How do you grip a protein surface where greasy side chains, negative charges and exposed backbone lie side by side? Covering nonpolar groups usually pays, but every polar group that is pulled out of water needs a new partner. That is the problem a nanobody faces at this site on a DUF982 domain-containing protein from Phyllobacteriaceae.

The target: MTAKAFSRPIFVKDEDQTIREIACITDALEFLTKWPENRRGPIHNTAVRACQAAREGRLTVDGARNAFAGFARSVRIREAGPVSVEPWMITPKRGRMPI

The starting nanobody: QVQLVESGGGLVQAGGSLRLSCAASGFTSSILSMRWYRQAPGKEREWVAAIRVSDGATYYADSVKGRFTISRDNAKNTVYLQMNSLKPEDTAVYYCNVIEHNKGGPPIEYWGQGTQVTVSA

A model of the two together, with the target as the first chain:
């Protein structure tokens, strides 16, 4: 049995533009635990508690995902994503579509 | 040019097995994850399984846990979905989904054209 998974991952980026995929509660907790202690605040604490609660079944996985996303936005590391490319957009017929 | 080629769909009786494949090629950046989704008639597309490329971690929707296994061939950039103990409720078009790193912007996701899986009672 793997860690409790997000149906849609959250992407975060570090100062080097490296994208990290946060796909489950375990990933989120590992990220939060490595966050510098001198840069932790109430939103970091809330995300940790939400992820711990979800791991223990006291909160939904989606609720923990939202708390982690809030943390990522508050410290300005949340990457948007992903941008979809449909199969027809990668064929030789690529171009502006009529409305 | 990015290409996703799905195969392995078909008609199978309940309790049977199928193995789906998706051969992925043409990426210019690293692949972050590979995923399977499905869409039954009259329903929204739903996530089924995922594999993260960096560490090989696998994830499953609750409806398929213990029956489906996602795996990846690193040498070929091919993802598989082994589907066992199939039920009529698994009937859907199954889509391969690949998420590619995008330097300087949001990751890019690609969709295959889908392969039909039909499970008869």

All the structures and binding outcomes here are computed, and none is measured. Residues are numbered sequentially along each chain, with no antibody numbering scheme.

At the start, the binder's CDR1 and CDR2 loops meet target Glu21, Asp27 and their nonpolar neighbours, while CDR3 runs along the target strand from Val83 to Val85. Each candidate makes one edit to the best design so far.

Does editing binder Pro107 to Gly outperform the starting design? Prediction: no, it underperforms badly. This CDR3 proline rests against target Phe11 and Pro82, and its backbone hydrogen-bonds to that of Val83. With glycine, the complex has no reliable predicted arrangement. Losing the ring probably costs both nonpolar contact and loop stiffness.

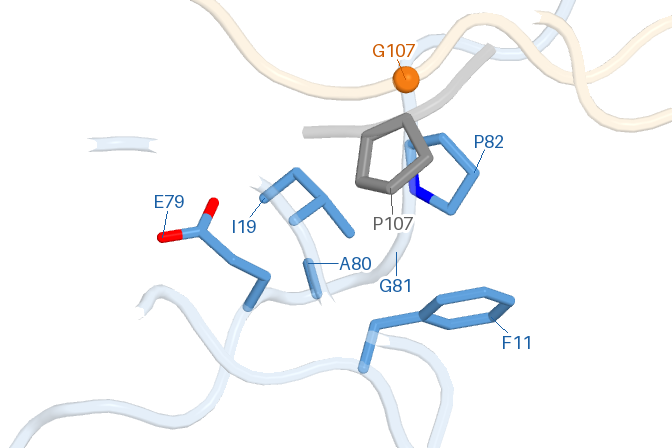
Pro107 to Gly near target Phe11 and Pro82, with the old side chain in gray, the new one in orange and target residues in blue. Throughout, dashed lines are the polar contacts of just the one model drawn; some don't hold up in repeat predictions, and the text doesn't count them.

Is the Ser33 to Asn candidate a stronger binder than the starting design? Prediction: no, weaker. Binder Ser33, in CDR1, hydrogen-bonds to target Glu21. Asparagine can donate hydrogen bonds too, but this candidate cannot be placed on the target with confidence. Its larger amide may not fit where a hydroxyl does.

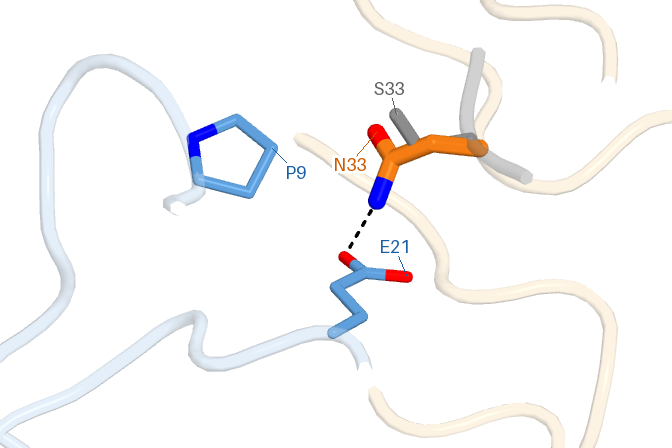
Ser33 to Asn, with target Pro9 and Glu21.

Which way, if any, does Tyr59 to Arg move binding? Prediction: downward. The binder's CDR2 tyrosine lies against target Ala5, Ala23 and Cys24. Arginine keeps Cys24 and forms a salt bridge with Asp27, but leaves the alanines. Elsewhere, binder Arg35 loses its salt bridge to Glu21, Arg52 its hydrogen bond to the Glu21 backbone, and Glu109 its packing against Ser84. The new charge pair apparently cannot repay those losses.

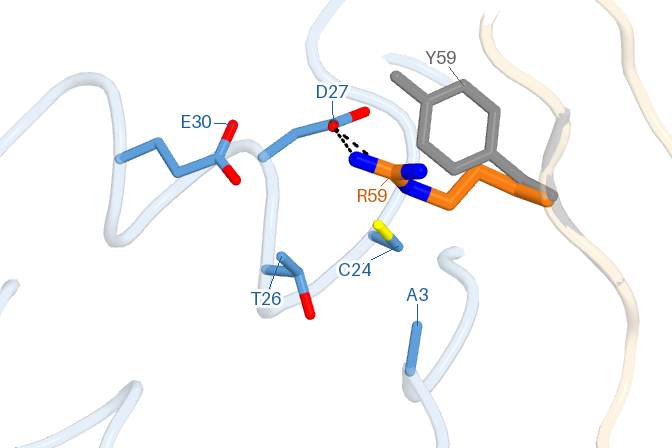
Tyr59 to Arg near target Cys24 and Asp27, with the old binder overlaid on the new pose.

Is binding impaired by His101 to Ile? Prediction: no, it is preserved. Binder His101, in CDR3, touches target Ile19, whereas isoleucine makes no lasting contact with the target. That suggests the histidine's contact is worth little. The starting design remains the best so far.

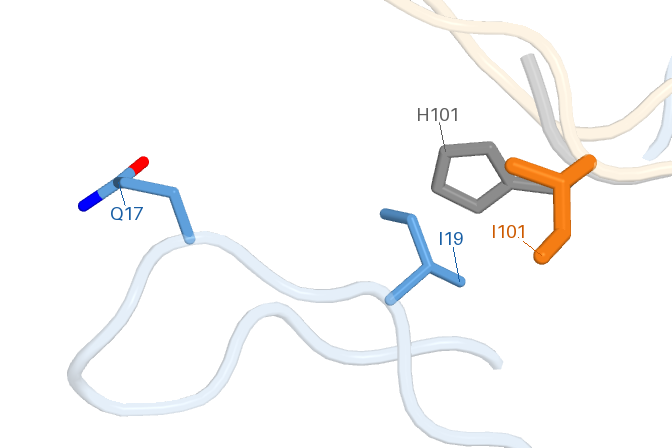
His101 to Ile, with target Gln17 and Ile19.

Does the Pro107 to Ile candidate outperform the best design so far? Prediction: yes, it does. Isoleucine keeps proline's contacts with target Phe11 and Pro82 and the backbone bond to Val83, and also reaches Ile19 and Glu79. Binder Pro106 lets go of Ala80 and Val83, while Trp111 picks up Glu86. A branched, nonpolar side chain seems to fill this spot more fully, and Ile107 is carried forward.

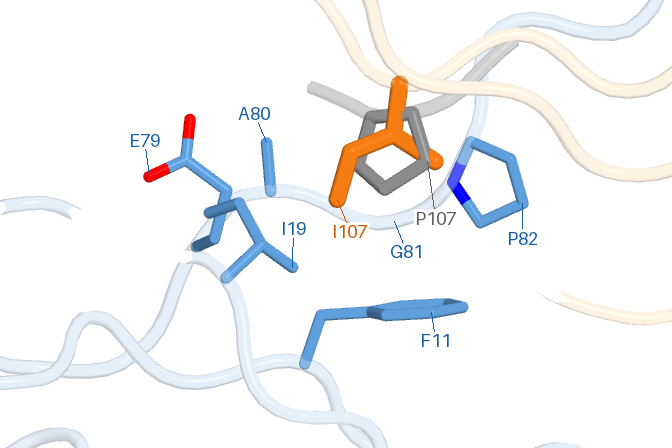
Pro107 to Ile among target Phe11, Ile19, Glu79 and Pro82.

Is the His101 to Tyr candidate a stronger binder than this new best? Prediction: no, about equivalent. Tyrosine retains the contact with target Ile19 and adds a hydrogen bond to the backbone of Gln17, a residue that binder Lys103 now touches as well. The additions may simply trade contacts with water for similar ones with protein. His101 stays.

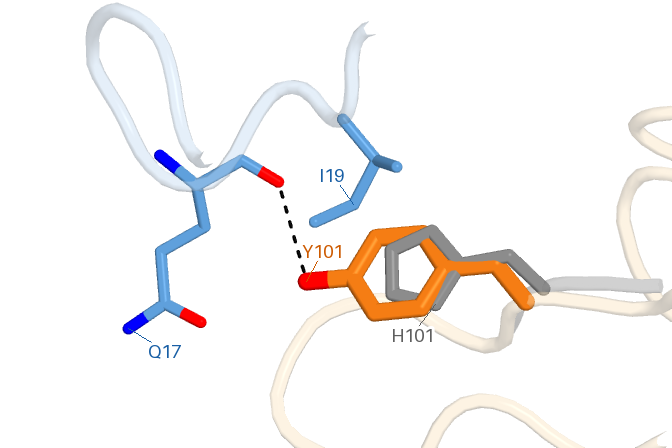
His101 to Tyr beside target Gln17 and Ile19.

In what direction, if any, does Arg52 to Ile shift binding? Prediction: sharply downward. Binder Arg52, in CDR2, lies against target Glu21, hydrogen-bonds to its backbone and forms a salt bridge with Asp27. Isoleucine only grazes Glu21, and binder Tyr59 loses touch with Ala23. A short hydrocarbon has neither the charge nor the hydrogen-bond donors that this acidic patch seems to need.

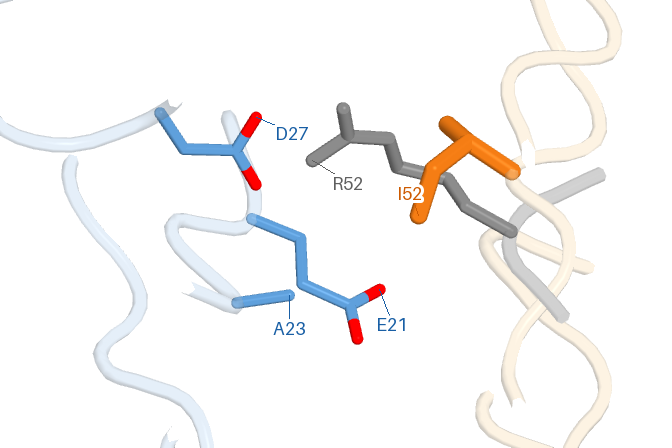
Arg52 to Ile, with target Glu21, Ala23 and Asp27.

Does Ser33 to Gly impair binding? Prediction: yes, severely. Glycine removes the binder hydroxyl that bonds to target Glu21, and no dependable pose emerges. Together with the asparagine result, this suggests that being small is not enough here and that the hydroxyl itself matters, though extra backbone flexibility could also contribute.

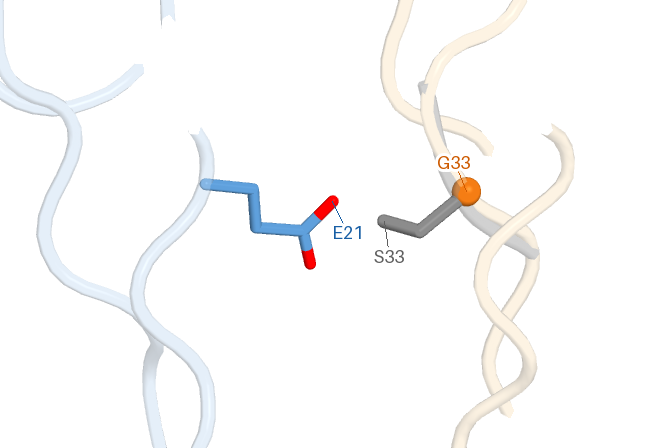
Ser33 to Gly near target Glu21, with the candidate overlaid on the earlier design's pose.

Does the Ser54 to Tyr candidate bind better than the best design so far? Prediction: no, they perform alike. Binder Ser54, in CDR2, has no consistent contact with the target, and even the much larger tyrosine merely brushes Arg20. The position appears to lie at the rim, with room for bulk but little to gain from it. Ser54 stays.

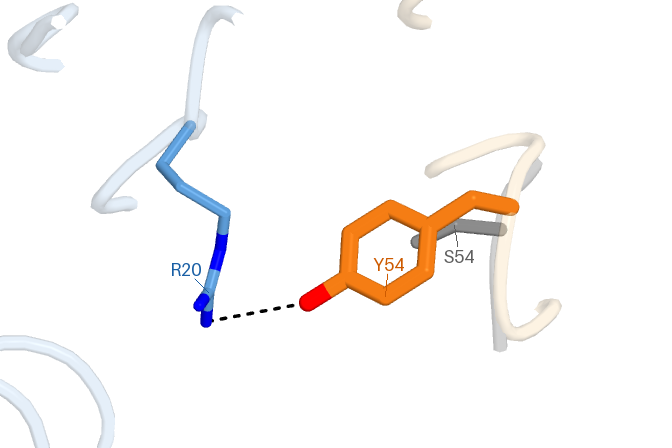
Ser54 to Tyr near target Arg20.

Does Arg35 to Met make a stronger binder? Prediction: no, a much weaker one. In the best design so far, this CDR1 arginine sits against target Pro9, hydrogen-bonds to the Ser7 backbone and pairs with Glu21. Methionine keeps only Pro9. Binder Ser33 also loses its bond to Glu21, Trp47 its contact with Ala5, and Ile107 its contact with Ile19. The arginine's charged tip likely helps seat the surrounding interface, which a nonpolar chain cannot do.

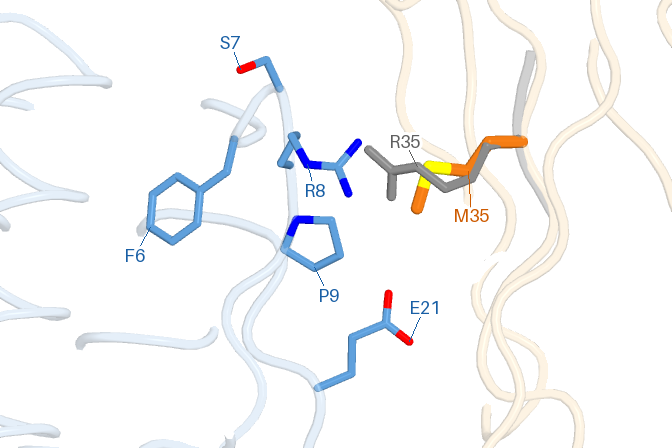
Arg35 to Met, with target Ser7, Pro9 and Glu21.

Where, if anywhere, does Ser33 to Lys take binding? Prediction: far downward. A positive charge might seem a natural replacement for the binder's hydrogen bond to target Glu21, yet the candidate finds no convincing docked position. Lysine is probably too long, and it adds charge near binder Arg35 and Arg52. All the substitutions tried here point to a close fit for serine's short hydroxyl.

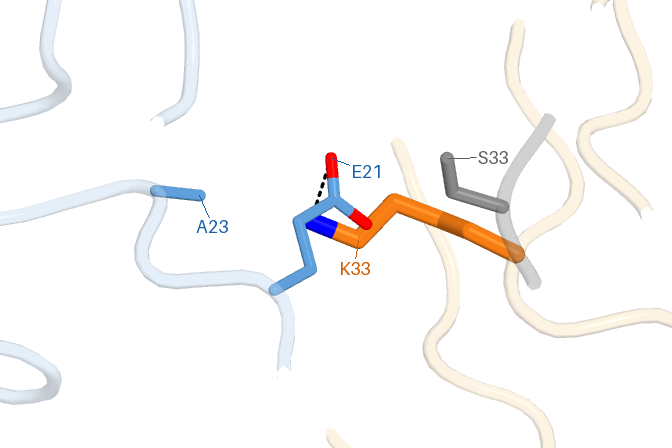
Ser33 to Lys, with target Glu21 and Ala23.

Is binding impaired by Leu32 to Asn? Prediction: yes, heavily. Binder Leu32, in CDR1, leans on target Phe11. Asparagine gives that up and hydrogen-bonds to Glu21, while binder Tyr37 gains a bond to the Ser7 backbone. The residues are similar in size, so the likely cost is the loss of nonpolar cover for Phe11, which the new hydrogen bonds do not offset.

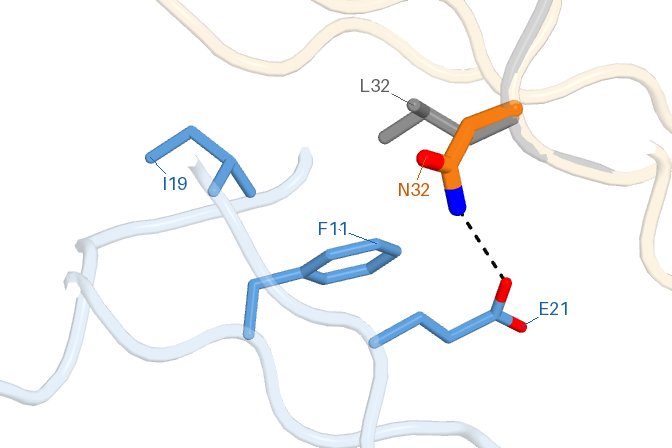
Leu32 to Asn, with target Phe11, Ile19 and Glu21.

Does the Tyr59 to Phe candidate outperform the best design so far? Prediction: yes, it comes out ahead. Both binder rings lie against target Ala5, Ala23 and Cys24, so the contacts do not explain the gain. One possibility, consistent with the arginine result, is that this patch prefers a ring with no polar group to pull out of water. Phe59 is carried forward alongside Ile107.

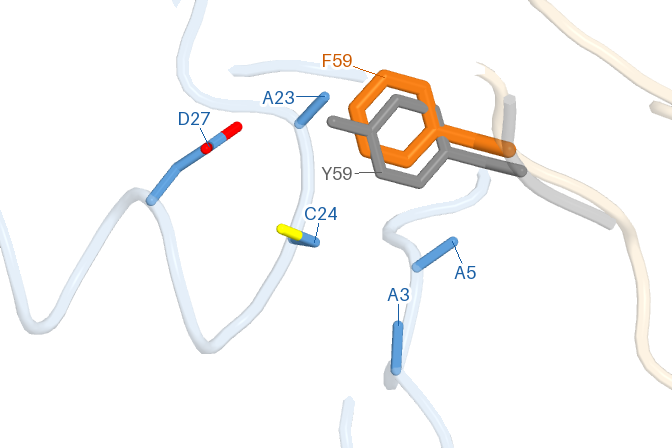
Tyr59 to Phe against target Ala5, Ala23 and Cys24.

With Phe59 in place, does Ile107 to Pro give a stronger binder? Prediction: no, a weaker one. Proline keeps target Phe11 and the backbone bond to Val83, but drops Ile19, Glu79 and Pro82. Binder Pro106 regains Ala80 and Val83, and Ile108 meets Val85. Farther along, the binder loses Arg45's salt bridge to Glu86, Trp111's backbone bond to Val85 and Gln113's contact with Pro87. The predicted preference for isoleucine thus holds with either ring at position 59.

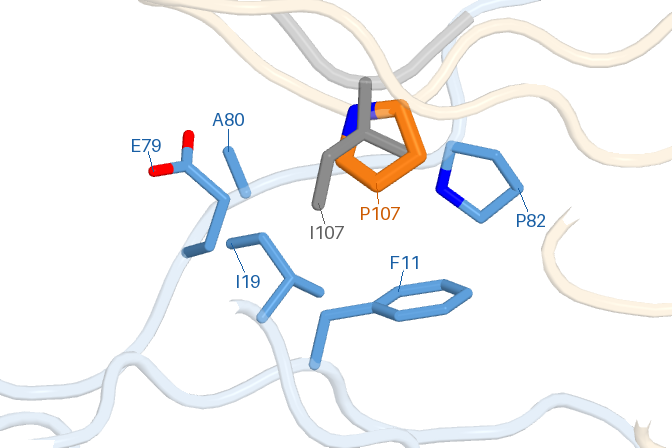
Ile107 to Pro, with target Phe11, Ile19, Glu79 and Pro82.

Which way, if any, does Arg52 to Lys move binding? Prediction: steeply downward. Lysine reproduces the binder arginine's contacts, including the bond to the target Glu21 backbone and the salt bridge with Asp27. Binder Arg35 does lose its bond to the Ser7 backbone, but the contacts hardly account for so large a drop. Arginine's broad, flat tip may hold its partners in a geometry that lysine cannot match.

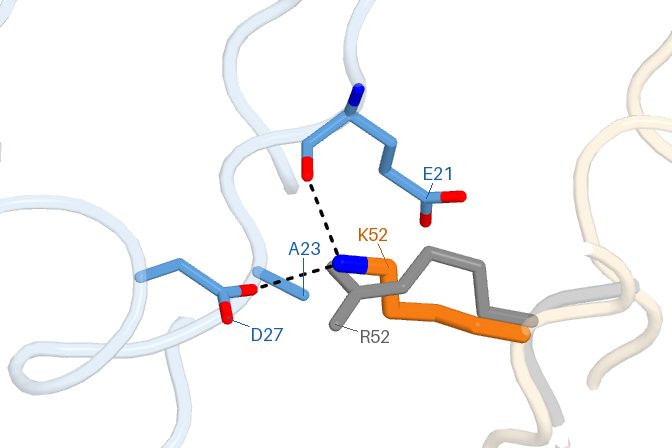
Arg52 to Lys, with target Glu21, Ala23 and Asp27.

Does binding suffer with Ile107 to Met? Prediction: yes, it is impaired. Methionine keeps target Phe11, Pro82 and the Val83 backbone bond, but trades Ile19 and Glu79 for Gly81. Binder Ile99 gains a contact with Pro82, while Ser33 loses its bond to Glu21. Set beside glycine and proline, this suggests that the position rewards nonpolar bulk in a compact, branched shape.

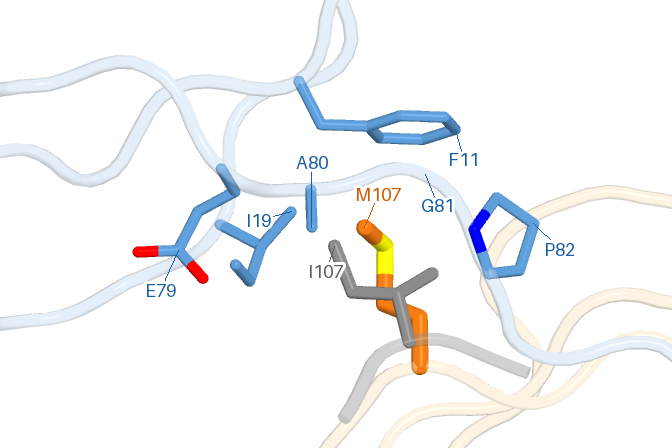
Ile107 to Met, with target Phe11, Ile19, Glu79, Gly81 and Pro82.

Does the Arg52 to Asn candidate outperform the best design so far? Prediction: no, it falls far short. In place of the binder arginine's hold on target Glu21 and Asp27, there is no trustworthy pose at all. Asparagine is polar but short and neutral. Along with isoleucine and lysine, it suggests that length, charge and the shape of the tip are needed together.

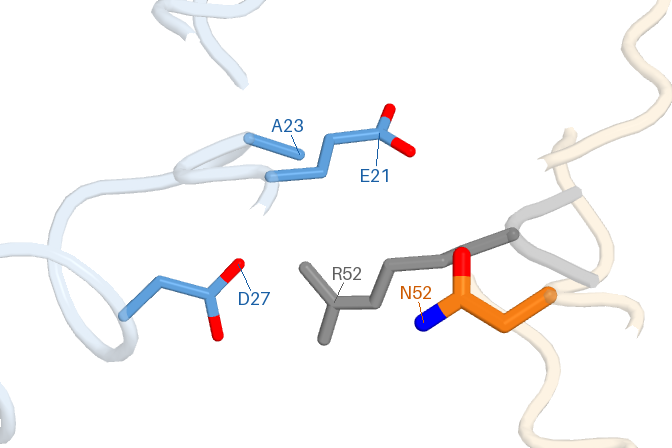
Arg52 to Asn, with target Glu21, Ala23 and Asp27.

The best design overall carries Pro107 to Ile and Tyr59 to Phe. It is predicted to bind far better than the starting nanobody, and its interface is modelled with confidence.

The final nanobody: QVQLVESGGGLVQAGGSLRLSCAASGFTSSILSMRWYRQAPGKEREWVAAIRVSDGATFYADSVKGRFTISRDNAKNTVYLQMNSLKPEDTAVYYCNVIEHNKGGPIIEYWGQGTQVTVSA

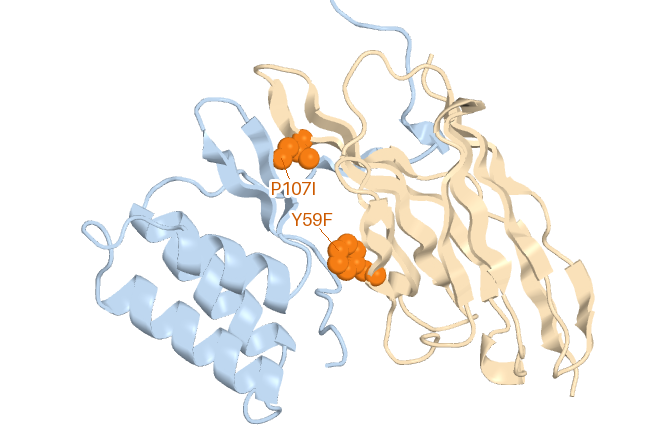
The whole final complex, with the target in pale blue, the binder in pale orange and the side chains changed by Tyr59 to Phe and Pro107 to Ile as orange spheres.

So what does this target want? Around its Glu21 and Asp27, the predictions favor specific polar partners: a short hydroxyl from binder Ser33 and an arginine at position 52. They also favor keeping binder Arg35, which in the final model holds the target's Ser7 backbone and Pro9, although its earlier salt bridge to Glu21 no longer appears.

On the nonpolar patches, the predictions favor binder Leu32 against target Phe11, branched Ile107 among Phe11, Ile19 and Pro82, and the plain ring of Phe59 over Ala5, Ala23 and Cys24. Binder Ile107, Glu109 and Trp111 also make backbone hydrogen bonds to the target strand from Val83 to Val85, though no edit tests that pairing on its own. Binder positions 54 and 101 tolerate the edits tried, with no predicted gain.

The predictions argue against glycine at binder positions 33 and 107, larger side chains at 33, stripping the charge from 35 or 52, and treating lysine as a stand-in for Arg52. They also warn against trading nonpolar contact at 32 or 59 for a new hydrogen bond or salt bridge.